Side-chain changes in a minibinder against a DUF2283 domain-containing protein

Target, a DUF2283 domain-containing protein from Nitrospirota: MEKITITYDRVGNTLDVWFSTPRPCINEEIGGGTIIKKDDNGEIIDFEKLNYLKEENPESILNVHSIPLEIAVM

Starting minibinder, 73 residues: GIERNLYKIYYYDNDGSYRYLYDFILRVPASYSEDEAEQAAQRYLDERGLDAIVSRVRRTSNLRTSNYPIADV

A model of the two together, with the target as the first chain:
């Protein structure tokens, strides 16, 4: 089972969730600042959430050092 | 040297209906605003003969998410 990689890029205020390593893909804009990357078989490689943190002051984002995360098995 | 910022560029090509969204990384001088980076991205695509429309740009520090090589302007 390949691990899921989650990254937050403070520079772009963007959260990425990778389901596999990067490979050639097509993007889909699905609204709400979400972009999905799919390969030519339709498998989801990654989704990106743009403007992830709702901060009015961009300098406050540069002070972010962690993002809370919960992973639950139901 | 000149400090540079990275932008993720998303664009639609003109191949029949702008149905497919593509992306690449563009390096621009750090003095560029987001609007200037968008204009630079459009020029870059035009100069390469792509009949494409830039849809969105965003700052990034992540180089591993592009379908294209990193381009410089």
């Amino acid at each position: 089972m390949e691990k899921i990689t989650i990254t937050y890029d403070r520079v772009g205020n963007t959260l990425d969730v990778w389901f596999s390593t990067p490979r050639p893909c097509i993007n889909e804009e699905i609204g709400g600042g979400t972009i999905i990357k799919k390969d030519d078989n339709g498998e989801i490689i990654d989704f990106e959430k743009l403007n992830y943190l709702k901060e009015e002051n961009p300098e406050s984002i540069l002070n972010v050092h962690s993002i809370p995360l919960e992973i639950a098995v139901m | 040297g000149i400090e540079r910022n990275l932008y993720k560029i998303y664009y639609y090509d003109n191949d029949g209906s702008y149905r497919y969204l593509y992306d690449f990384i563009l390096r621009v001088p750090a003095s560029y605003s987001e609007d200037e980076a968008e204009q630079a991205a459009q020029r870059y695509l035009d100069e390469r003969g792509l009949d494409a429309i830039v849809s969105r740009v965003r700052r990034t520090s992540n180089l591993r998410t592009s379908n294209y090589p990193i381009a410089d302007v």

The site lies mostly on the target's strands. The binder's second strand pairs with the backbone of target N27, while binder K8 and D23 form salt bridges with target E48 and K37, respectively. The third strand lies against target V11, T14 and L50, and the loop after it reaches target D9 and P22. All structures and binding effects here are computed estimates that experiments would have to confirm.

The first variant is L21Y, in the second strand, where the leucine pairs with the backbone of target N27 and rests against N27 and E29. It ranks about level with the start and is not kept. The tyrosine preserves the pairing, reaches target I35 and hydrogen bonds to E29, but these additions bring no predicted gain.

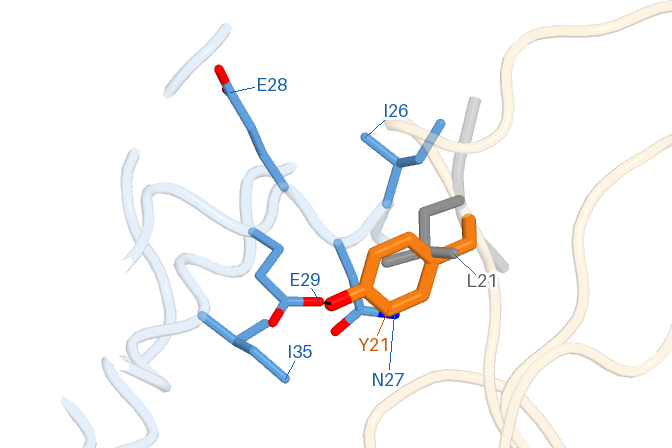
L21Y beside target N27, E29 and I35, with the old side chain gray, the new one orange and target residues blue. Here and below, any dashes link polar atoms that lie close in one sampled model; the text counts only contacts that most of the models share.

R58W replaces a third-strand arginine that lies against target T14 and L50 and forms a salt bridge with E48. The modelled interface improves, and W58 is carried forward. The tryptophan gives up the salt bridge, hydrogen bonds to target T14 and the G12 backbone, and sits against L50 and N51. A broad ring with a polar NH probably suits this partly hydrophobic patch.

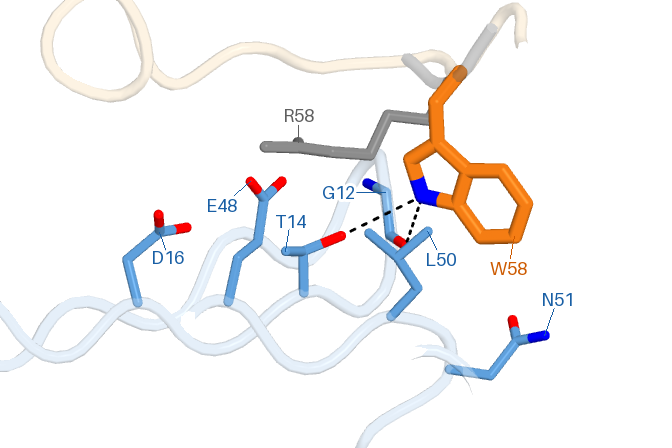
R58W among target G12, T14, E48, L50 and N51.

In the following loop, T60I changes a threonine that hydrogen bonds to target D9. The predicted effect is neutral, so T60 stays. Isoleucine has no hydroxyl and only grazes target D9 and V11. Binder N62 also loses contact with D9, while binder Y68 gains a hydrogen bond to target K37, which may offset the losses.

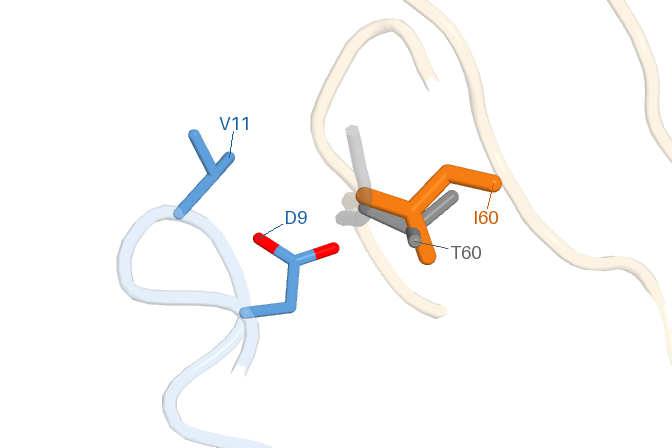
T60I near target D9 and V11.

Y20Q+L21N changes two second-strand neighbors, the tyrosine lying on target I26 and the leucine on N27 and E29. This variant outperforms the best design so far in silico, and both changes are kept. Q20 still touches target I26, while N21 retains the backbone pairing and hydrogen bonds to N27, leaving E29. Elsewhere, binder R64 meets target W18 and binder Y10 leaves target N27. Amides may suit this polar strand edge, though the variant does not separate the two changes.

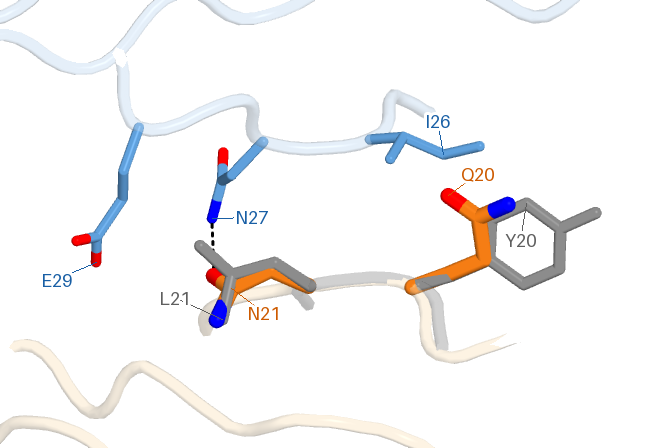
Y20Q+L21N along target I26, N27 and E29.

S66V alters a loop serine that only brushes target W18, P22, R23 and C25. The ranking hardly moves, and serine remains. Valine settles against target W18, P22 and C25, and the contacts do not explain why this added packing goes unrewarded.

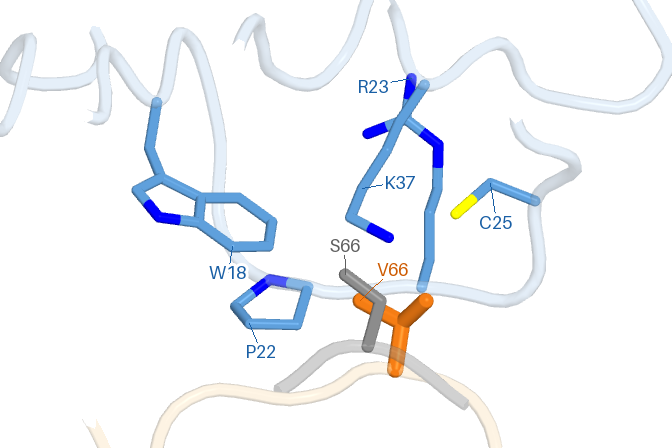
S66V beside target W18, P22, R23 and C25.

R59Y puts a ring in place of the third-strand arginine resting on target V11. It ranks worse and is dropped. Tyrosine still touches V11, but binder N62 loses its hydrogen bond to target T7, so the cost may come from a shift in the neighboring loop.

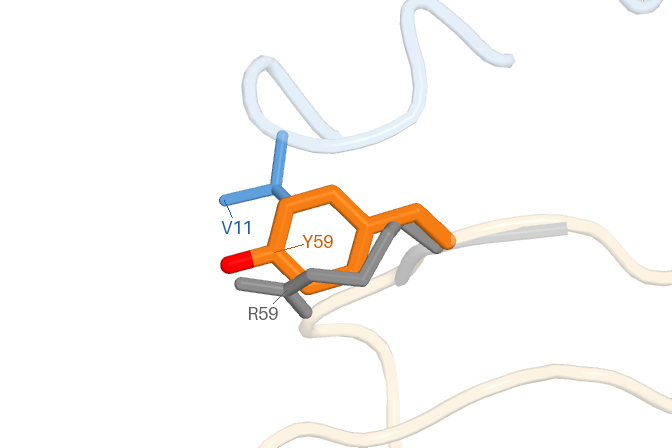
R59Y next to target V11.

N21H revisits the position paired with target N27, where asparagine also supplies a further hydrogen bond and close contact. Predicted binding is essentially unchanged, and N21 stays. Histidine keeps these interactions and also touches target E29. Every residue tried here maintains the backbone pairing, which may matter more than the side chain.

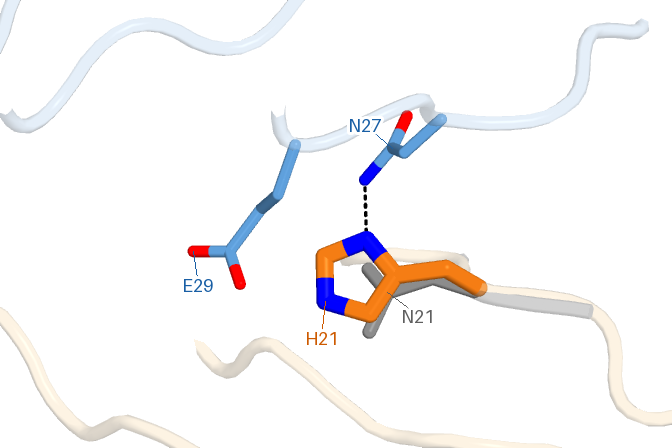
N21H with target N27 and E29.

R64M removes the charge from a loop residue that leans on target W18 and P22. It performs much like the best design so far in silico and is set aside. Methionine keeps W18 and exchanges P22 for target T5, apparently an even trade.

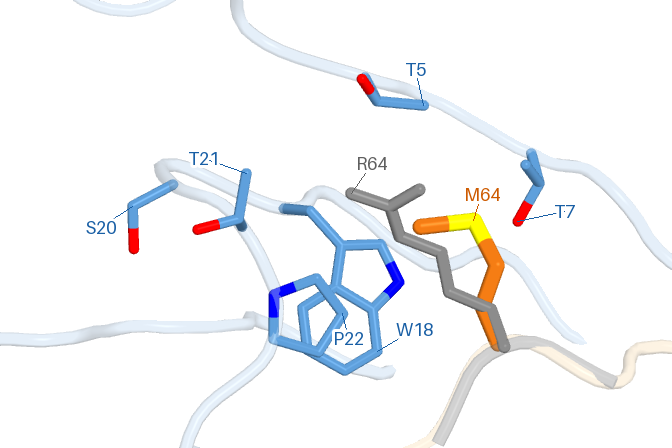
R64M near target T5, W18 and P22.

Q20G deletes the side chain that touches target I26. The modelled interface ranks about the same, and Q20 is retained. Glycine makes no lasting contact with the target, which suggests that the glutamine's contact contributes little.

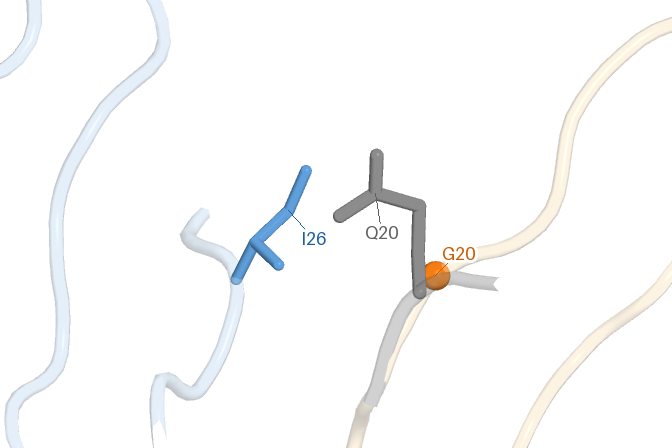
Q20G opposite target I26.

N67Y changes a loop asparagine that hydrogen bonds to the backbone of target C25. The predicted effect is positive, and Y67 joins the design. The tyrosine lies along target P22, R23 and P24, binder Y68 takes over the bond to the C25 backbone, and binder T65 gains one to target D16. Aromatic rings often stack well on prolines, and this contact may also position the surrounding loop.

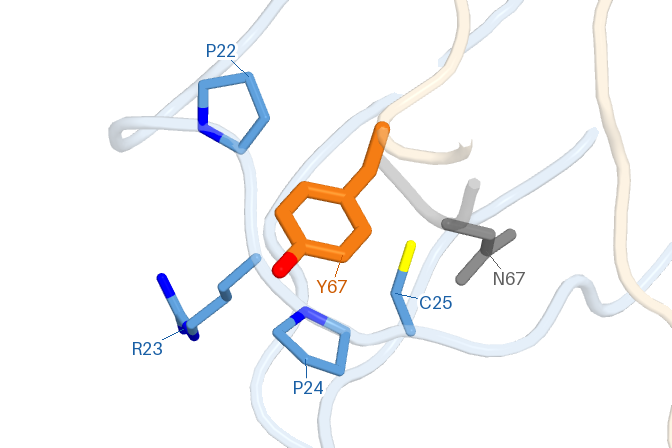
N67Y against target P22, R23, P24 and C25.

S55Y enlarges a third-strand serine that has no persistent contact with the target. It ranks neither better nor worse and is not adopted. The tyrosine touches and hydrogen bonds to target E29. However, binder N21 and Y22 each lose a hydrogen bond to target N27, binder T65 loses its bond to target D16, and binder D23 comes near the similarly charged target E48. Gains and losses plausibly cancel.

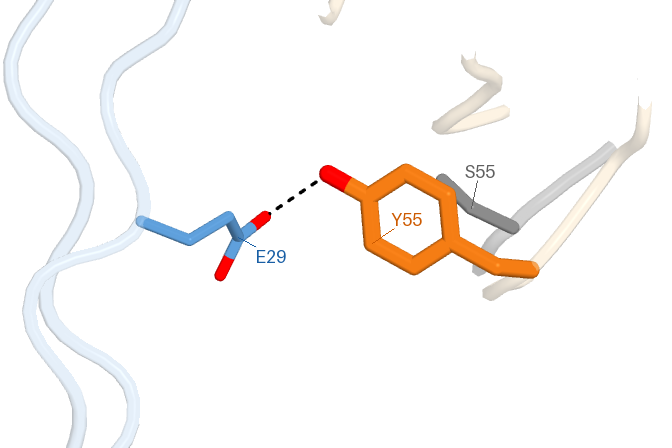
S55Y beside target E29.

R56A+S61Y changes an arginine that forms a salt bridge with target E29 and lies on L50, together with a serine that touches target V11 and bonds to D9 through both backbone and side chain. The modelled interface deteriorates sharply, and neither change is kept. A56 no longer holds the target, while Y61 retains the backbone bond and V11 contact but loses the side-chain bond. The second strand gains bonds to target E29 and sheds contacts with N27, and binder Y68 loses its bond to target C25. The lost salt bridge is a likely cause, but either change could be responsible.

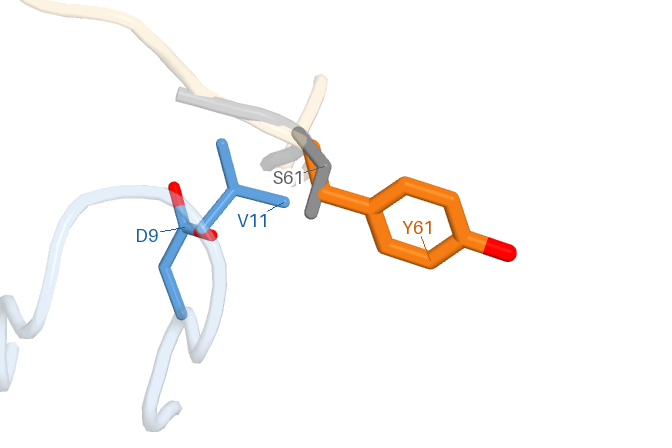
S61Y, one of the two changes, near target D9 and V11.

R56G+R59Q removes the same arginine from target E29 and L50 and replaces the one resting on V11. This pair is predicted to impair binding severely and is discarded. G56 has no stable contact, Q59 still touches V11, and binder Y22 loses its backbone hydrogen bond to target N27. Two large setbacks now share the loss of R56, which points to that residue without isolating it. Glycine may also loosen the strand, and two positive charges are lost against an acidic target.

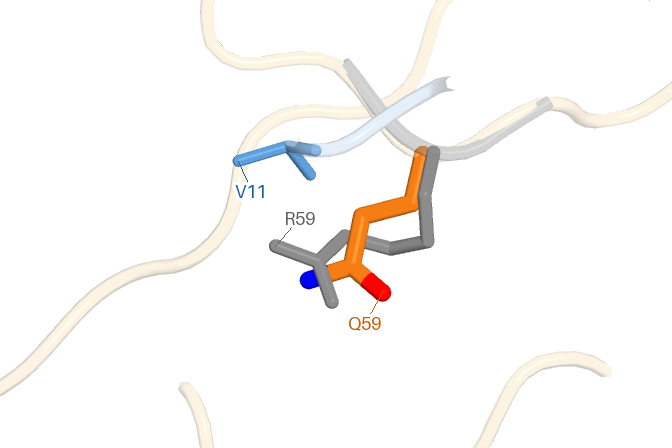
R59Q, one of the two changes, beside target V11.

K8R+D23N alters the lysine paired with target E48 and the aspartate that pairs with target K37 and hydrogen bonds to N27. The variant ranks far worse, so both original residues stay. Both salt bridges disappear, although N23 keeps the bond to N27, and R8 remains near the positive K37. The binder loop gains contacts with target T5 and W18 but loses its bonds to D16 and C25. The likely problem is a broken charge network that leaves repulsion uncompensated, with each change's share unknown.

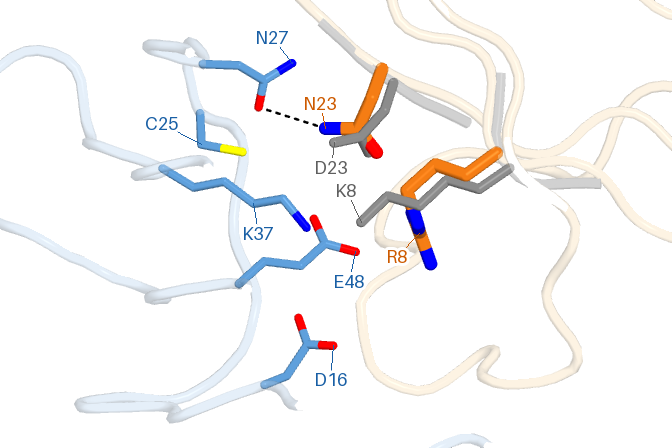
K8R+D23N around target N27, K37 and E48.

Q20Y+Y67N restores two starting residues, replacing the glutamine on target I26 and the tyrosine on P22, R23 and P24. It underperforms in silico and is not carried forward. Y20 still touches I26, but N67 only skims P22 and R23, and the loop's bonds to target D16 and C25 are lost. Given the earlier gain from N67Y alone, removing that ring is the likelier cause.

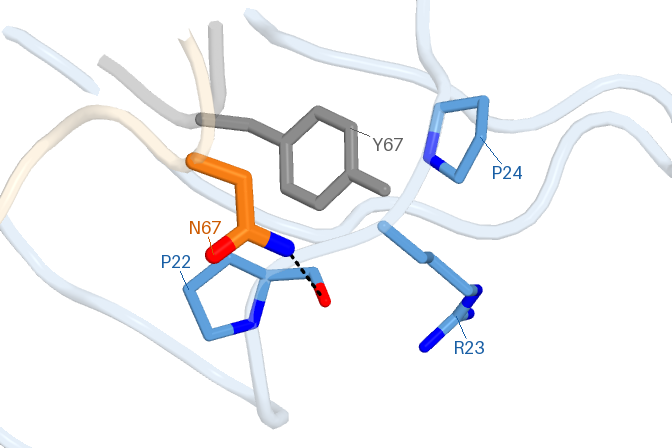
Y67N, one of the two changes, by target P22, R23 and P24.

N62A shortens a loop asparagine that hydrogen bonds to target T7 and touches D9. The predicted effect is negative, and N62 stays. Alanine keeps the D9 contact but cannot bond to T7, and binder T65 loses its bond to target D16. The amide probably helps anchor the loop.

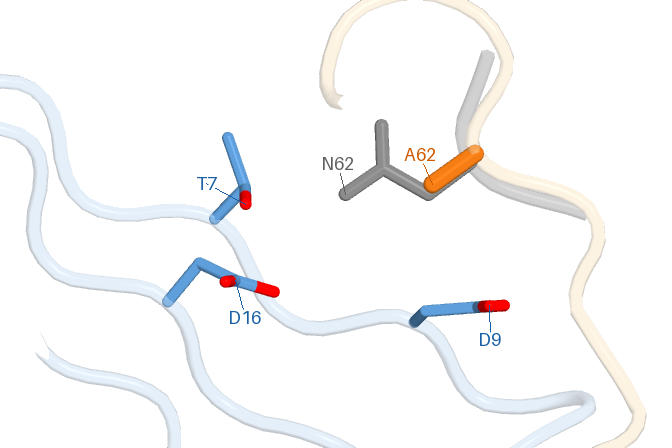
N62A with target T7, D9 and D16.

N62L+R64E replaces that asparagine at target T7 and D9, along with an arginine that now only grazes target T5 and W18. It ranks worse than the best design so far and is rejected. Neither new residue stays in contact, and hydrogen bonds to target N27, D16 and C25 disappear. Loss of the T7 bond would fit the alanine result, though a negative charge near an acidic target may contribute too.

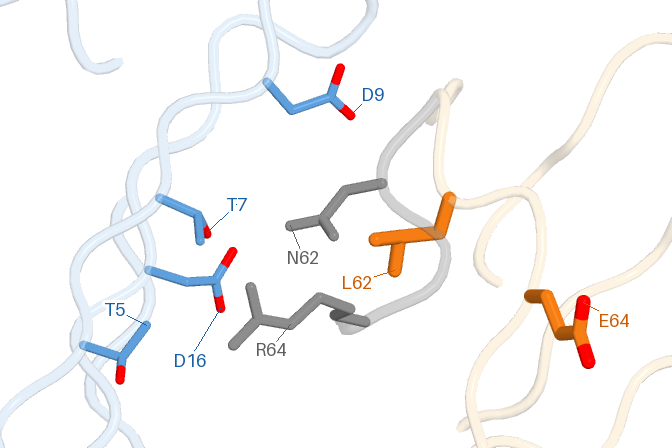
N62L+R64E near target T5, T7, D9 and D16.

The best design overall carries Y20Q+L21N+R58W+N67Y. It ranks far better than the start, and its interface is predicted with confidence.

Final sequence: GIERNLYKIYYYDNDGSYRQNYDFILRVPASYSEDEAEQAAQRYLDERGLDAIVSRVWRTSNLRTSYYPIADV

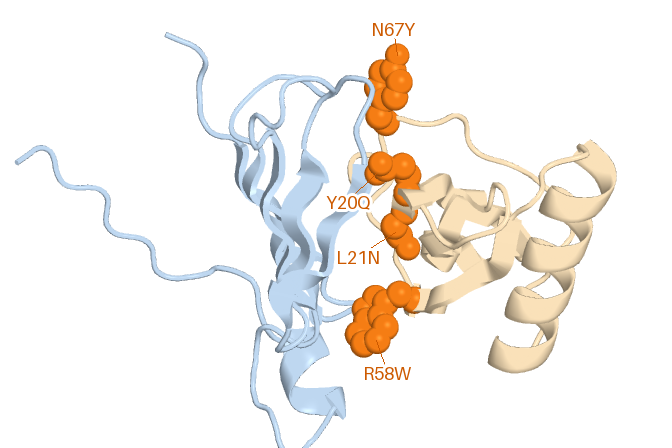
The final complex, with the target pale blue, the binder pale orange and the side chains of Y20Q, L21N, R58W and N67Y as orange spheres.

Against this target, the predictions favor a binder strand paired with target N27, supported by aromatic residues at two sites: tryptophan at binder 58 against target G12, T14, L50 and N51, and tyrosine at binder 67 along target P22 to P24. Glutamine at binder 20 and asparagine at 21 are favored as a pair, though each tolerates a substitute. The models also prefer complementary charges, with binder K8, D23 and R56 facing target E48, K37 and E29, respectively, although that evidence comes from paired changes. In the loop, they favor small polar side chains, N62 for target T7 and possibly S61 for target D9.

The predictions argue against breaking those salt bridges, making binder 62 nonpolar or placing tyrosine at 59. The extra contacts tried at binder 21, 55 and 66 bring no computed benefit, so added bulk appears most useful where it fits the local surface and preserves the surrounding hydrogen bonds.